Q: The target is a DUF4936 family protein from Nevskiaceae, possibly one domain of it: MKVIASPSLYVYYRISEAKAETARGAAARLADLLAAQRIERPRLMRRPEANAQGQQTWMEVYERWDPSWLTTLDRAVTDSGLGALIEGSRHLELFLDLPSSEQGDAT

The starting nanobody, numbered sequentially, is: QVQLVESGGGLVQAGGSLRLSCAASGSISSISPMGWYRQAPGKQRELVAAIFRSGIIVYADSVKGRFTLSRDNAKNTVYLQMNSLKPEDTAVYYCNVNGPIGYWGQGTQVTVSS

Computed backbone of the complex, before any changes:
């Protein structure tokens, strides 16, 4: 029997360093909106360095992502106000855990 | 920049079918998810269907079993086959890449008469 691991969703975008504190508040509202819908709060990270344009690169990580949550996430990013603070596009990518050795898959 | 070219909308009677298509071009190194939203008069724009690069597809509950999203990776094109259309499916359908904070097509009208 084949076991299929749930994917993780990685969401990344740019935030002006000048607006980073405001964006942290919006991200907290995003997490609250998701939690109200029983979606675990994402891990929120950023690159240590801003780019030459003074923008930070932020990453939201959703472990064990259920694809059906996309509708709720779409609404939350808009309703939180976070979407209005994003510079450029917001990118979404799915990753699967790499299994360890073939032994790991069997046990 | 991503450019989206849509086609396939129109007027159809209830129970009928339509096929929408959307081709993406430009800076398309990351065009996932790609799919369709719709907006009916007086309503908010809502997700209809989207496909991730992995091939995982999400459908709105209201269209499951009636609509089928497919993709031609070589052409960066998605197709929405809409079967068993209902008057409630009447809306402007928008091609989209990367969700609400992404790239949008111009929209194409789909009208389903009773």

A: All structures and effects on binding here are a model's predictions, not measurements.

Q: Does I101T undermine what the starting design does well?

A: Yes, predicted binding weakens. In CDR3, I101 rests against target G83, I86 and R90, with backbone hydrogen bonds to S89 and R90. Smaller, polar threonine may fill that patch less well, and the model cannot place this candidate reliably.

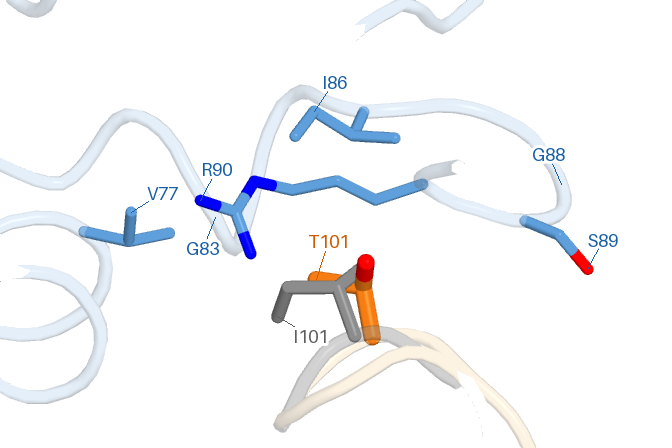
I101T near target G83, I86 and R90, with the old side chain gray, the new orange and target residues blue. Each close-up shows one of several predicted models, with close polar atoms joined by dashes; the text goes by what most predictions agree on, which may be fewer bonds.

Q: Can you tell me whether N98G damages the interface?

A: Yes, predicted binding suffers badly. Glycine removes the CDR3 side chain that hydrogen-bonds to target S89, apparently without compensation here, and no dependable pose emerges.

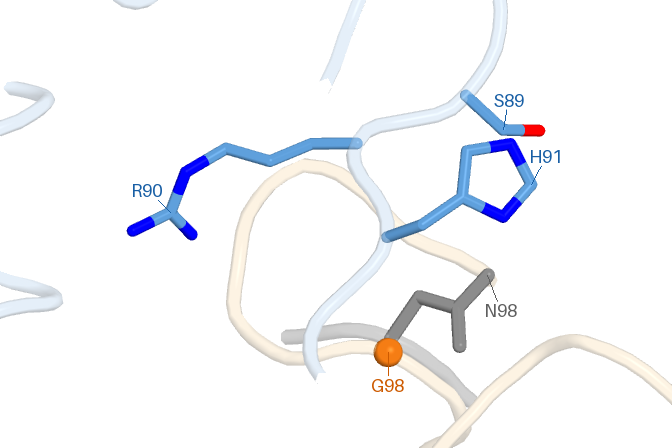
N98G near target S89, R90 and H91.

Q: Does S32I+I56W+I101L+G102L tend to improve or spoil binding?

A: It is predicted to spoil it severely. The substitutions enlarge CDR1's S32 beside target L92, CDR2's I56 against P67 and L94, and CDR3's G102 beside S89, while reshaping I101. Crowding is plausible, but the pose is uncertain and no substitution can be singled out.

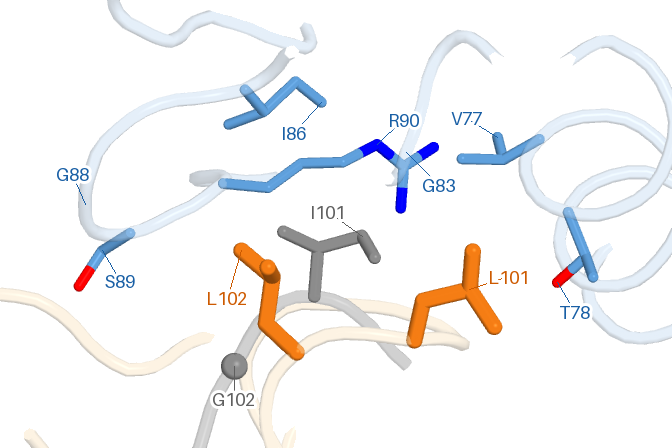
I101L+G102L near target G83, I86, S89 and R90.

Q: Is P100H worth synthesizing for tighter binding?

A: No, it is expected to bind worse. P100 leans on target D74. Histidine is bulkier and lacks proline's backbone constraint, which may unsettle CDR3; its own contacts are unresolved.

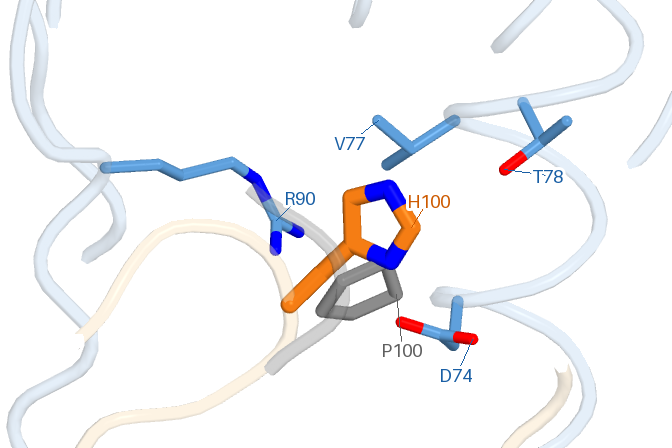
P100H near target D74, V77 and R90.

Q: Does F52Y+I56L+V58A+I101S undermine the parent?

A: Yes, heavily, in the prediction. CDR2's F52, I56 and V58 together cover target P67, L70 and L94. Adding a hydroxyl and trimming carbon may suit this greasy surface poorly, while serine shrinks CDR3's contact at 101. Without a reliable pose, the causes stay entangled.

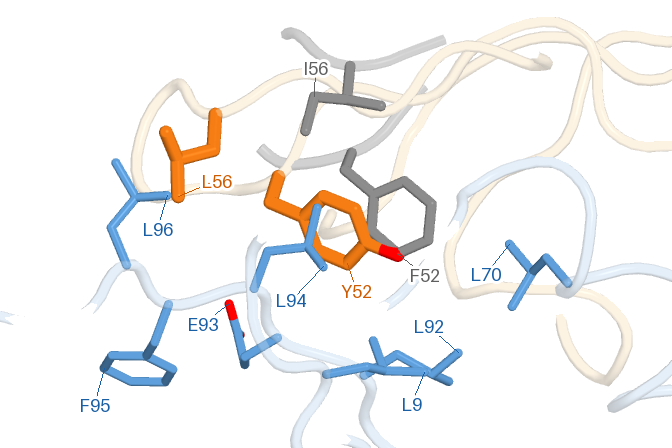
F52Y+I56L near target L9, L70, L92 and L94.

Q: Does S54A+N98G+G99L+I101T damage the interface?

A: No, predicted binding benefits, and this becomes the parent. G98 gives up the bond to target S89, but L99's backbone now bonds to R90, where G99 had no stable contact. T101 still meets G83 and I86 and hydrogen-bonds to the backbone of G88 and R90. In CDR2, A54 loses a faint touch on target L94.

Elsewhere, binder S32 pairs backbones with target L92, framework L47 gains target T71 and D74, and binder P100 leaves D74. N98G and I101T each hurt alone, so context matters: CDR3 may be seated differently, though no single substitution earns the credit.

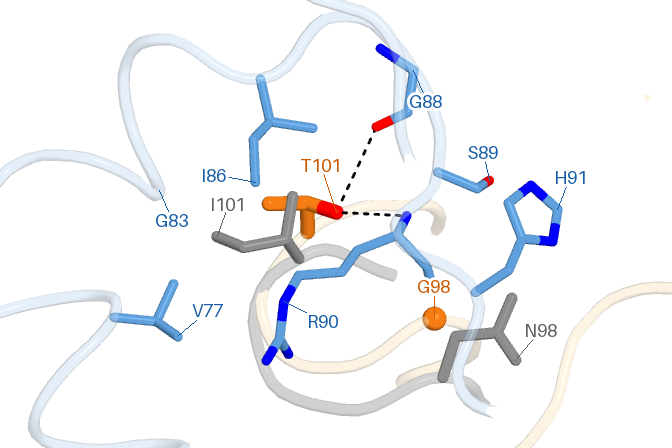
I101T+N98G near target I86, G88, S89 and R90.

Q: Does S32Y+I56Y+V58Y+T101K improve or spoil binding?

A: The model has it spoiling binding badly, with no trustworthy pose. Tyrosines may crowd S32's backbone pairing with target L92 and the CDR2 contacts around P67. Lysine also replaces threonine's short hydrogen-bonding side chain with a positive charge near target R90. Any of these could contribute.

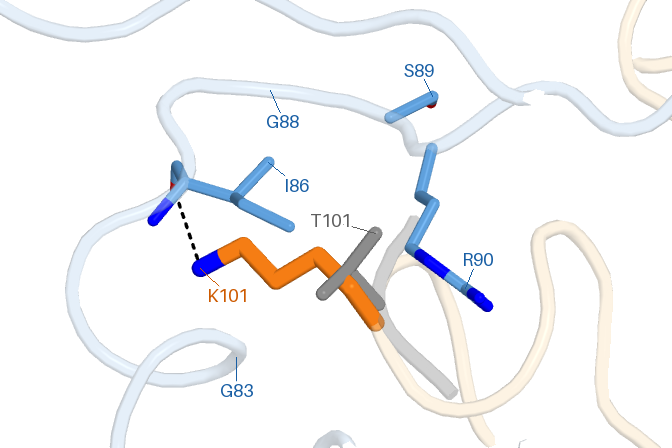
T101K near target I86, G88 and R90.

Q: Is S30L worth making?

A: Probably not; predicted binding looks unchanged, and the parent stays. CDR1's S30 has a backbone hydrogen bond to target H91, whereas leucine finds no lasting contact. Binder S32 loses its pairing with target L92, but framework Q44 gains a bond to target R75, perhaps offsetting the losses.

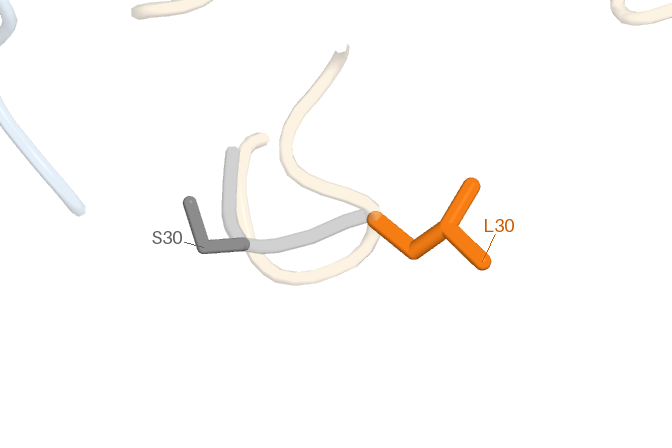
S30L, with the old binder laid onto the new pose and no target residue close enough to draw.

Q: Does S30N+Y59L+L99K+G102N undermine the parent?

A: Yes, the predicted loss is large. S30 and L99 make backbone bonds to target H91 and R90, while CDR2's Y59 grazes T71 and G102 grazes G88 and S89. Lysine near the arginine, or a side chain at 102, might disturb CDR3, but the candidate's placement is too uncertain to tell.

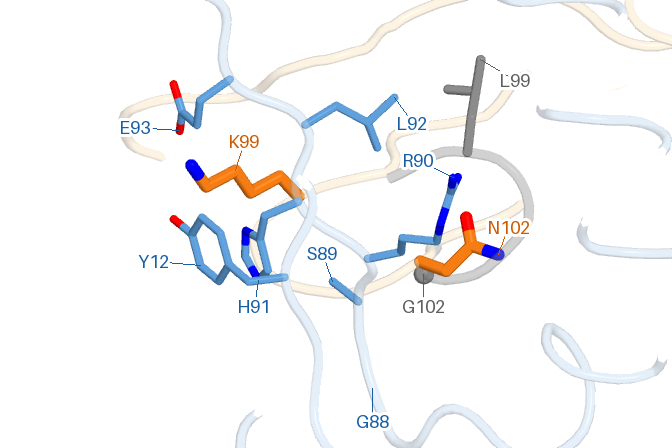
L99K+G102N laid onto the parent's pose, near target G88, S89, R90 and H91.

Q: Does S30G+P33A+F52H+P100I damage the interface?

A: Yes, computed binding drops sharply, and no convincing pose remains. Histidine puts a polar ring where F52 meets target L9, L70, L92 and L94. Glycine replaces S30 by target H91, and two prolines go: P33 against L92, and P100 against V77 and R90. Poorer packing and looser loops are both possible.

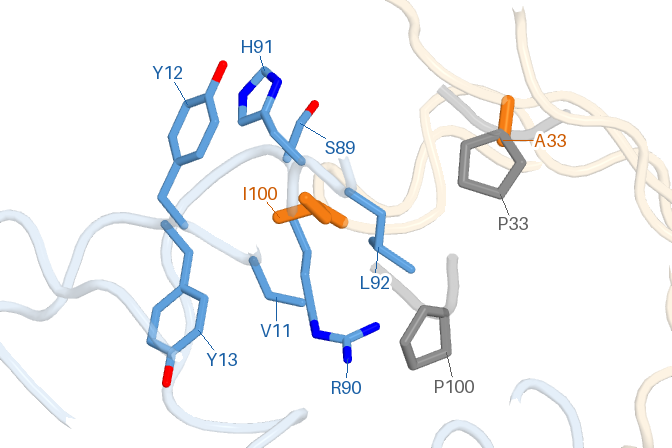
P100I+P33A laid onto the parent's pose, near target R90, H91 and L92.

Q: Does P100E tend to help or spoil binding?

A: It is expected to spoil it greatly. Proline sits against target V77 and R90; glutamate brings a negative charge close to D74, likely repelling it. Binder S32 and L99 lose their backbone bonds to target L92 and R90, and binder L47 loses D74. Since histidine also hurts, proline's shape probably matters too.

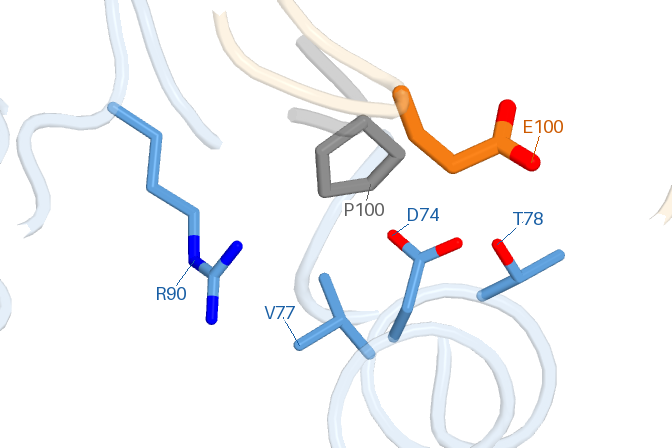
P100E near target D74, V77 and R90.

Q: Is G102S worth synthesizing?

A: No, it is predicted to bind far worse, with no settled pose. G102 only brushes target G88 and S89, so contacts explain little. CDR3 may need a backbone bend that glycine adopts most easily.

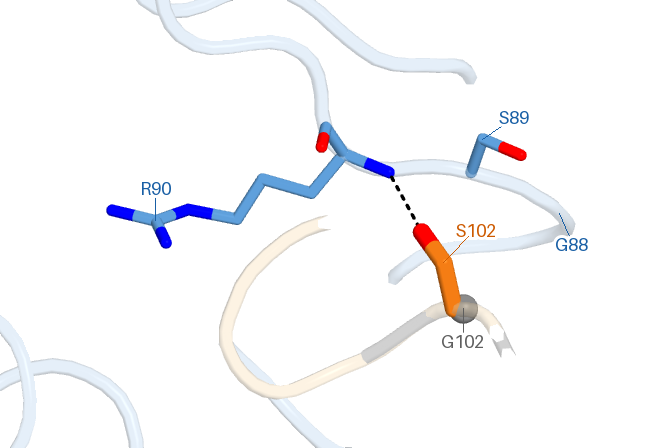
G102S near target G88, S89 and R90.

Q: Does G98R undermine the parent?

A: Yes, severely, according to the model, which cannot dock it dependably. G98 just touches target R90, and arginine could add both crowding and charge repulsion there.

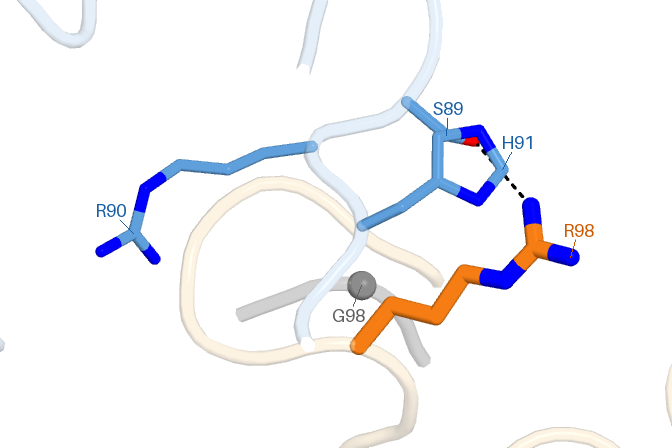
G98R near target S89, R90 and H91.

Q: Does G98P damage the interface?

A: Yes, predicted binding falls steeply, leaving the pose unresolved. Proline is uncharged, but its rigid ring may block the CDR3 shape that lets neighboring L99 bond to target R90.

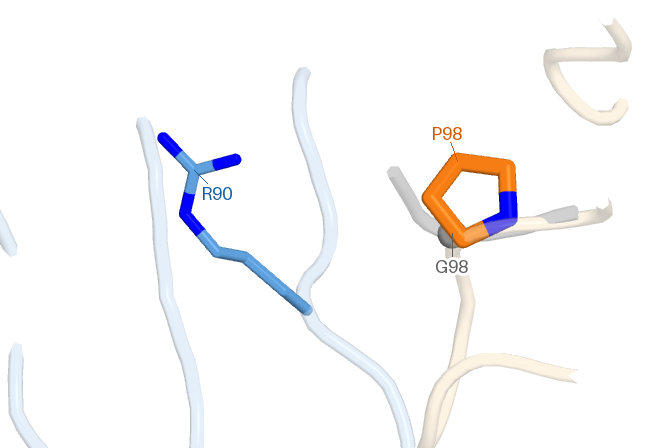
G98P laid onto the parent's pose, near target R90.

Q: Does T101V improve or spoil binding?

A: It is predicted to improve it, and becomes the parent. Valine swaps threonine's hydroxyl for a methyl, keeping contact with target G83 and I86. The bond to G88 goes, while R90 is held backbone to backbone. Binder S32 trades its pairing with target L92 for a bond to H91. As isoleucine also beats threonine in the starting design, this patch seems to prefer a branched, nonpolar side chain.

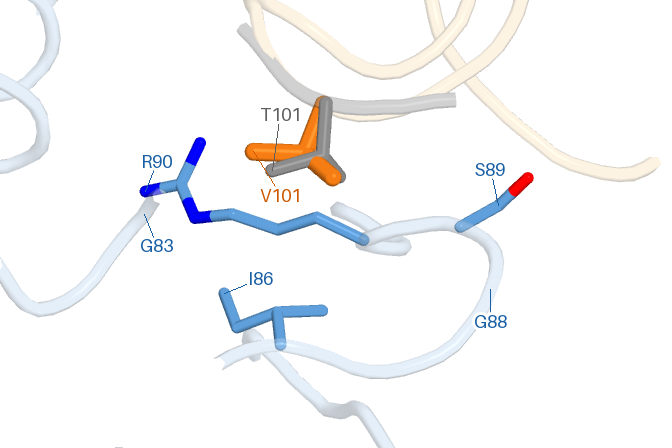
T101V near target G83, I86 and R90.

Q: Is F52L+R53Q+I56L+G98N worth making?

A: No, expected binding is far weaker and the pose unreliable. CDR2 loses R53's salt bridge to target E93 and F52's ring against L9, L70 and L94, while I56 changes shape beside P67. Asparagine returns to 98, near target R90 and L92, where it may no longer fit. Their separate effects are unknown.

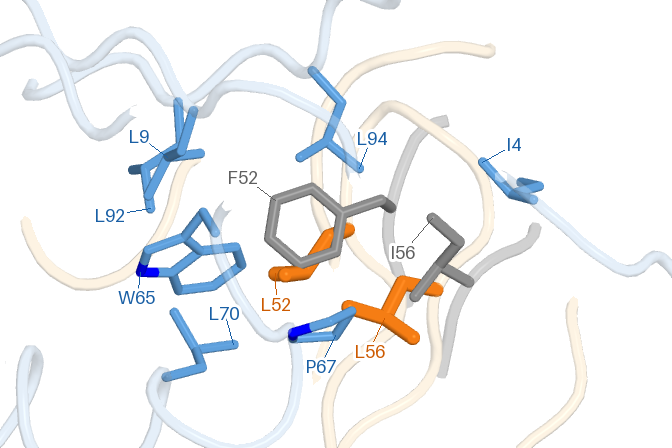
F52L+I56L laid onto the parent's pose, near target L9, P67, L70 and L94.

Q: Does G98E undermine the parent?

A: Yes, by a wide predicted margin, with no firm pose. G98 skims target R90 and L92, and glutamate could in principle attract the arginine. With positive, negative and rigid replacements all faring badly, the remodeled loop probably needs glycine's small size or flexibility.

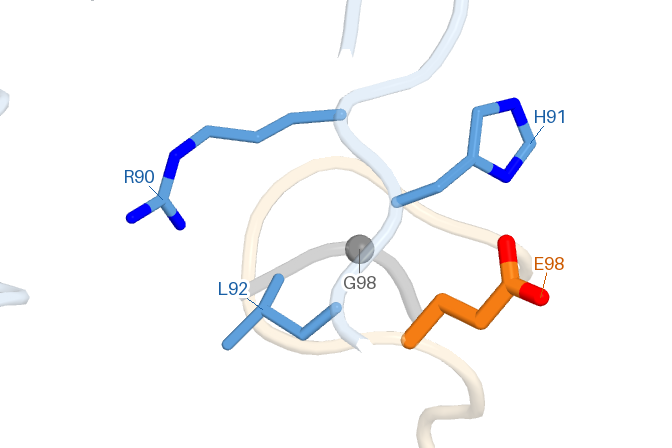
G98E near target R90, H91 and L92.

Q: Does P33I damage the interface?

A: No, binding is predicted to benefit, and the substitution is kept. Proline touches target L92; isoleucine reaches both L92 and L70, plausibly filling out the hydrophobic interface. Binder S30 gains a backbone bond to target H91, and binder S32 now rests against H91 instead of bonding to it, and bonds to L92's backbone.

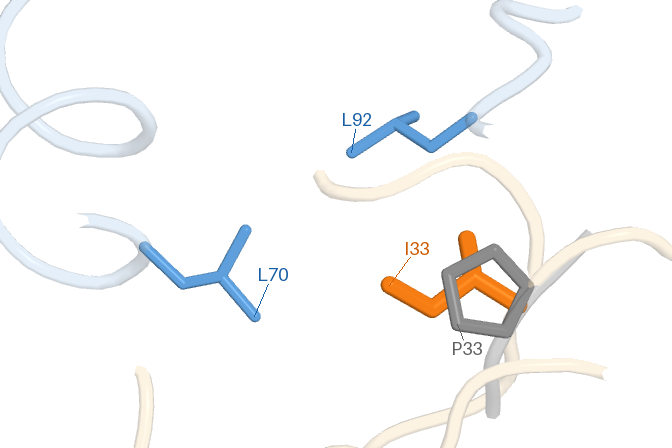
P33I near target L70 and L92.

Q: Which design is best overall?

A: The one carrying P33I+S54A+N98G+G99L+I101V. Its modeled interface is confident, and its predicted binding is far better than the starting design's.

Its sequence is: QVQLVESGGGLVQAGGSLRLSCAASGSISSISIMGWYRQAPGKQRELVAAIFRAGIIVYADSVKGRFTLSRDNAKNTVYLQMNSLKPEDTAVYYCNVGLPVGYWGQGTQVTVSS

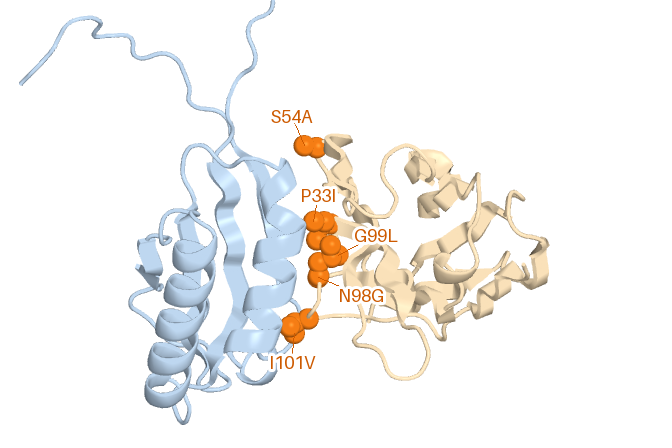
The final complex, with the target pale blue, the binder pale orange and side chains differing from the start as orange spheres.

Q: What does this target want from a binder?

A: The predictions favor hydrophobic coverage of target L9, P67, L70, L92 and L94, supplied by binder I33, F52, L47, I56 and V58. Around it, binder Y37 hydrogen-bonds to target D74, R53 pairs with E93, and S32 bonds to L92's backbone. Several of these are never varied alone, so their roles are inferred from contacts.

In CDR3, they favor glycine at 98 alongside L99, proline at 100 against target V77, a branched nonpolar residue at 101 against G83 and I86, and glycine at 102. Binder positions 99 and 101 hold target R90 through backbone bonds. The predictions discourage negative charge near target D74, replacing either glycine in this remodeled loop, and combinations that add bulk at several existing contacts.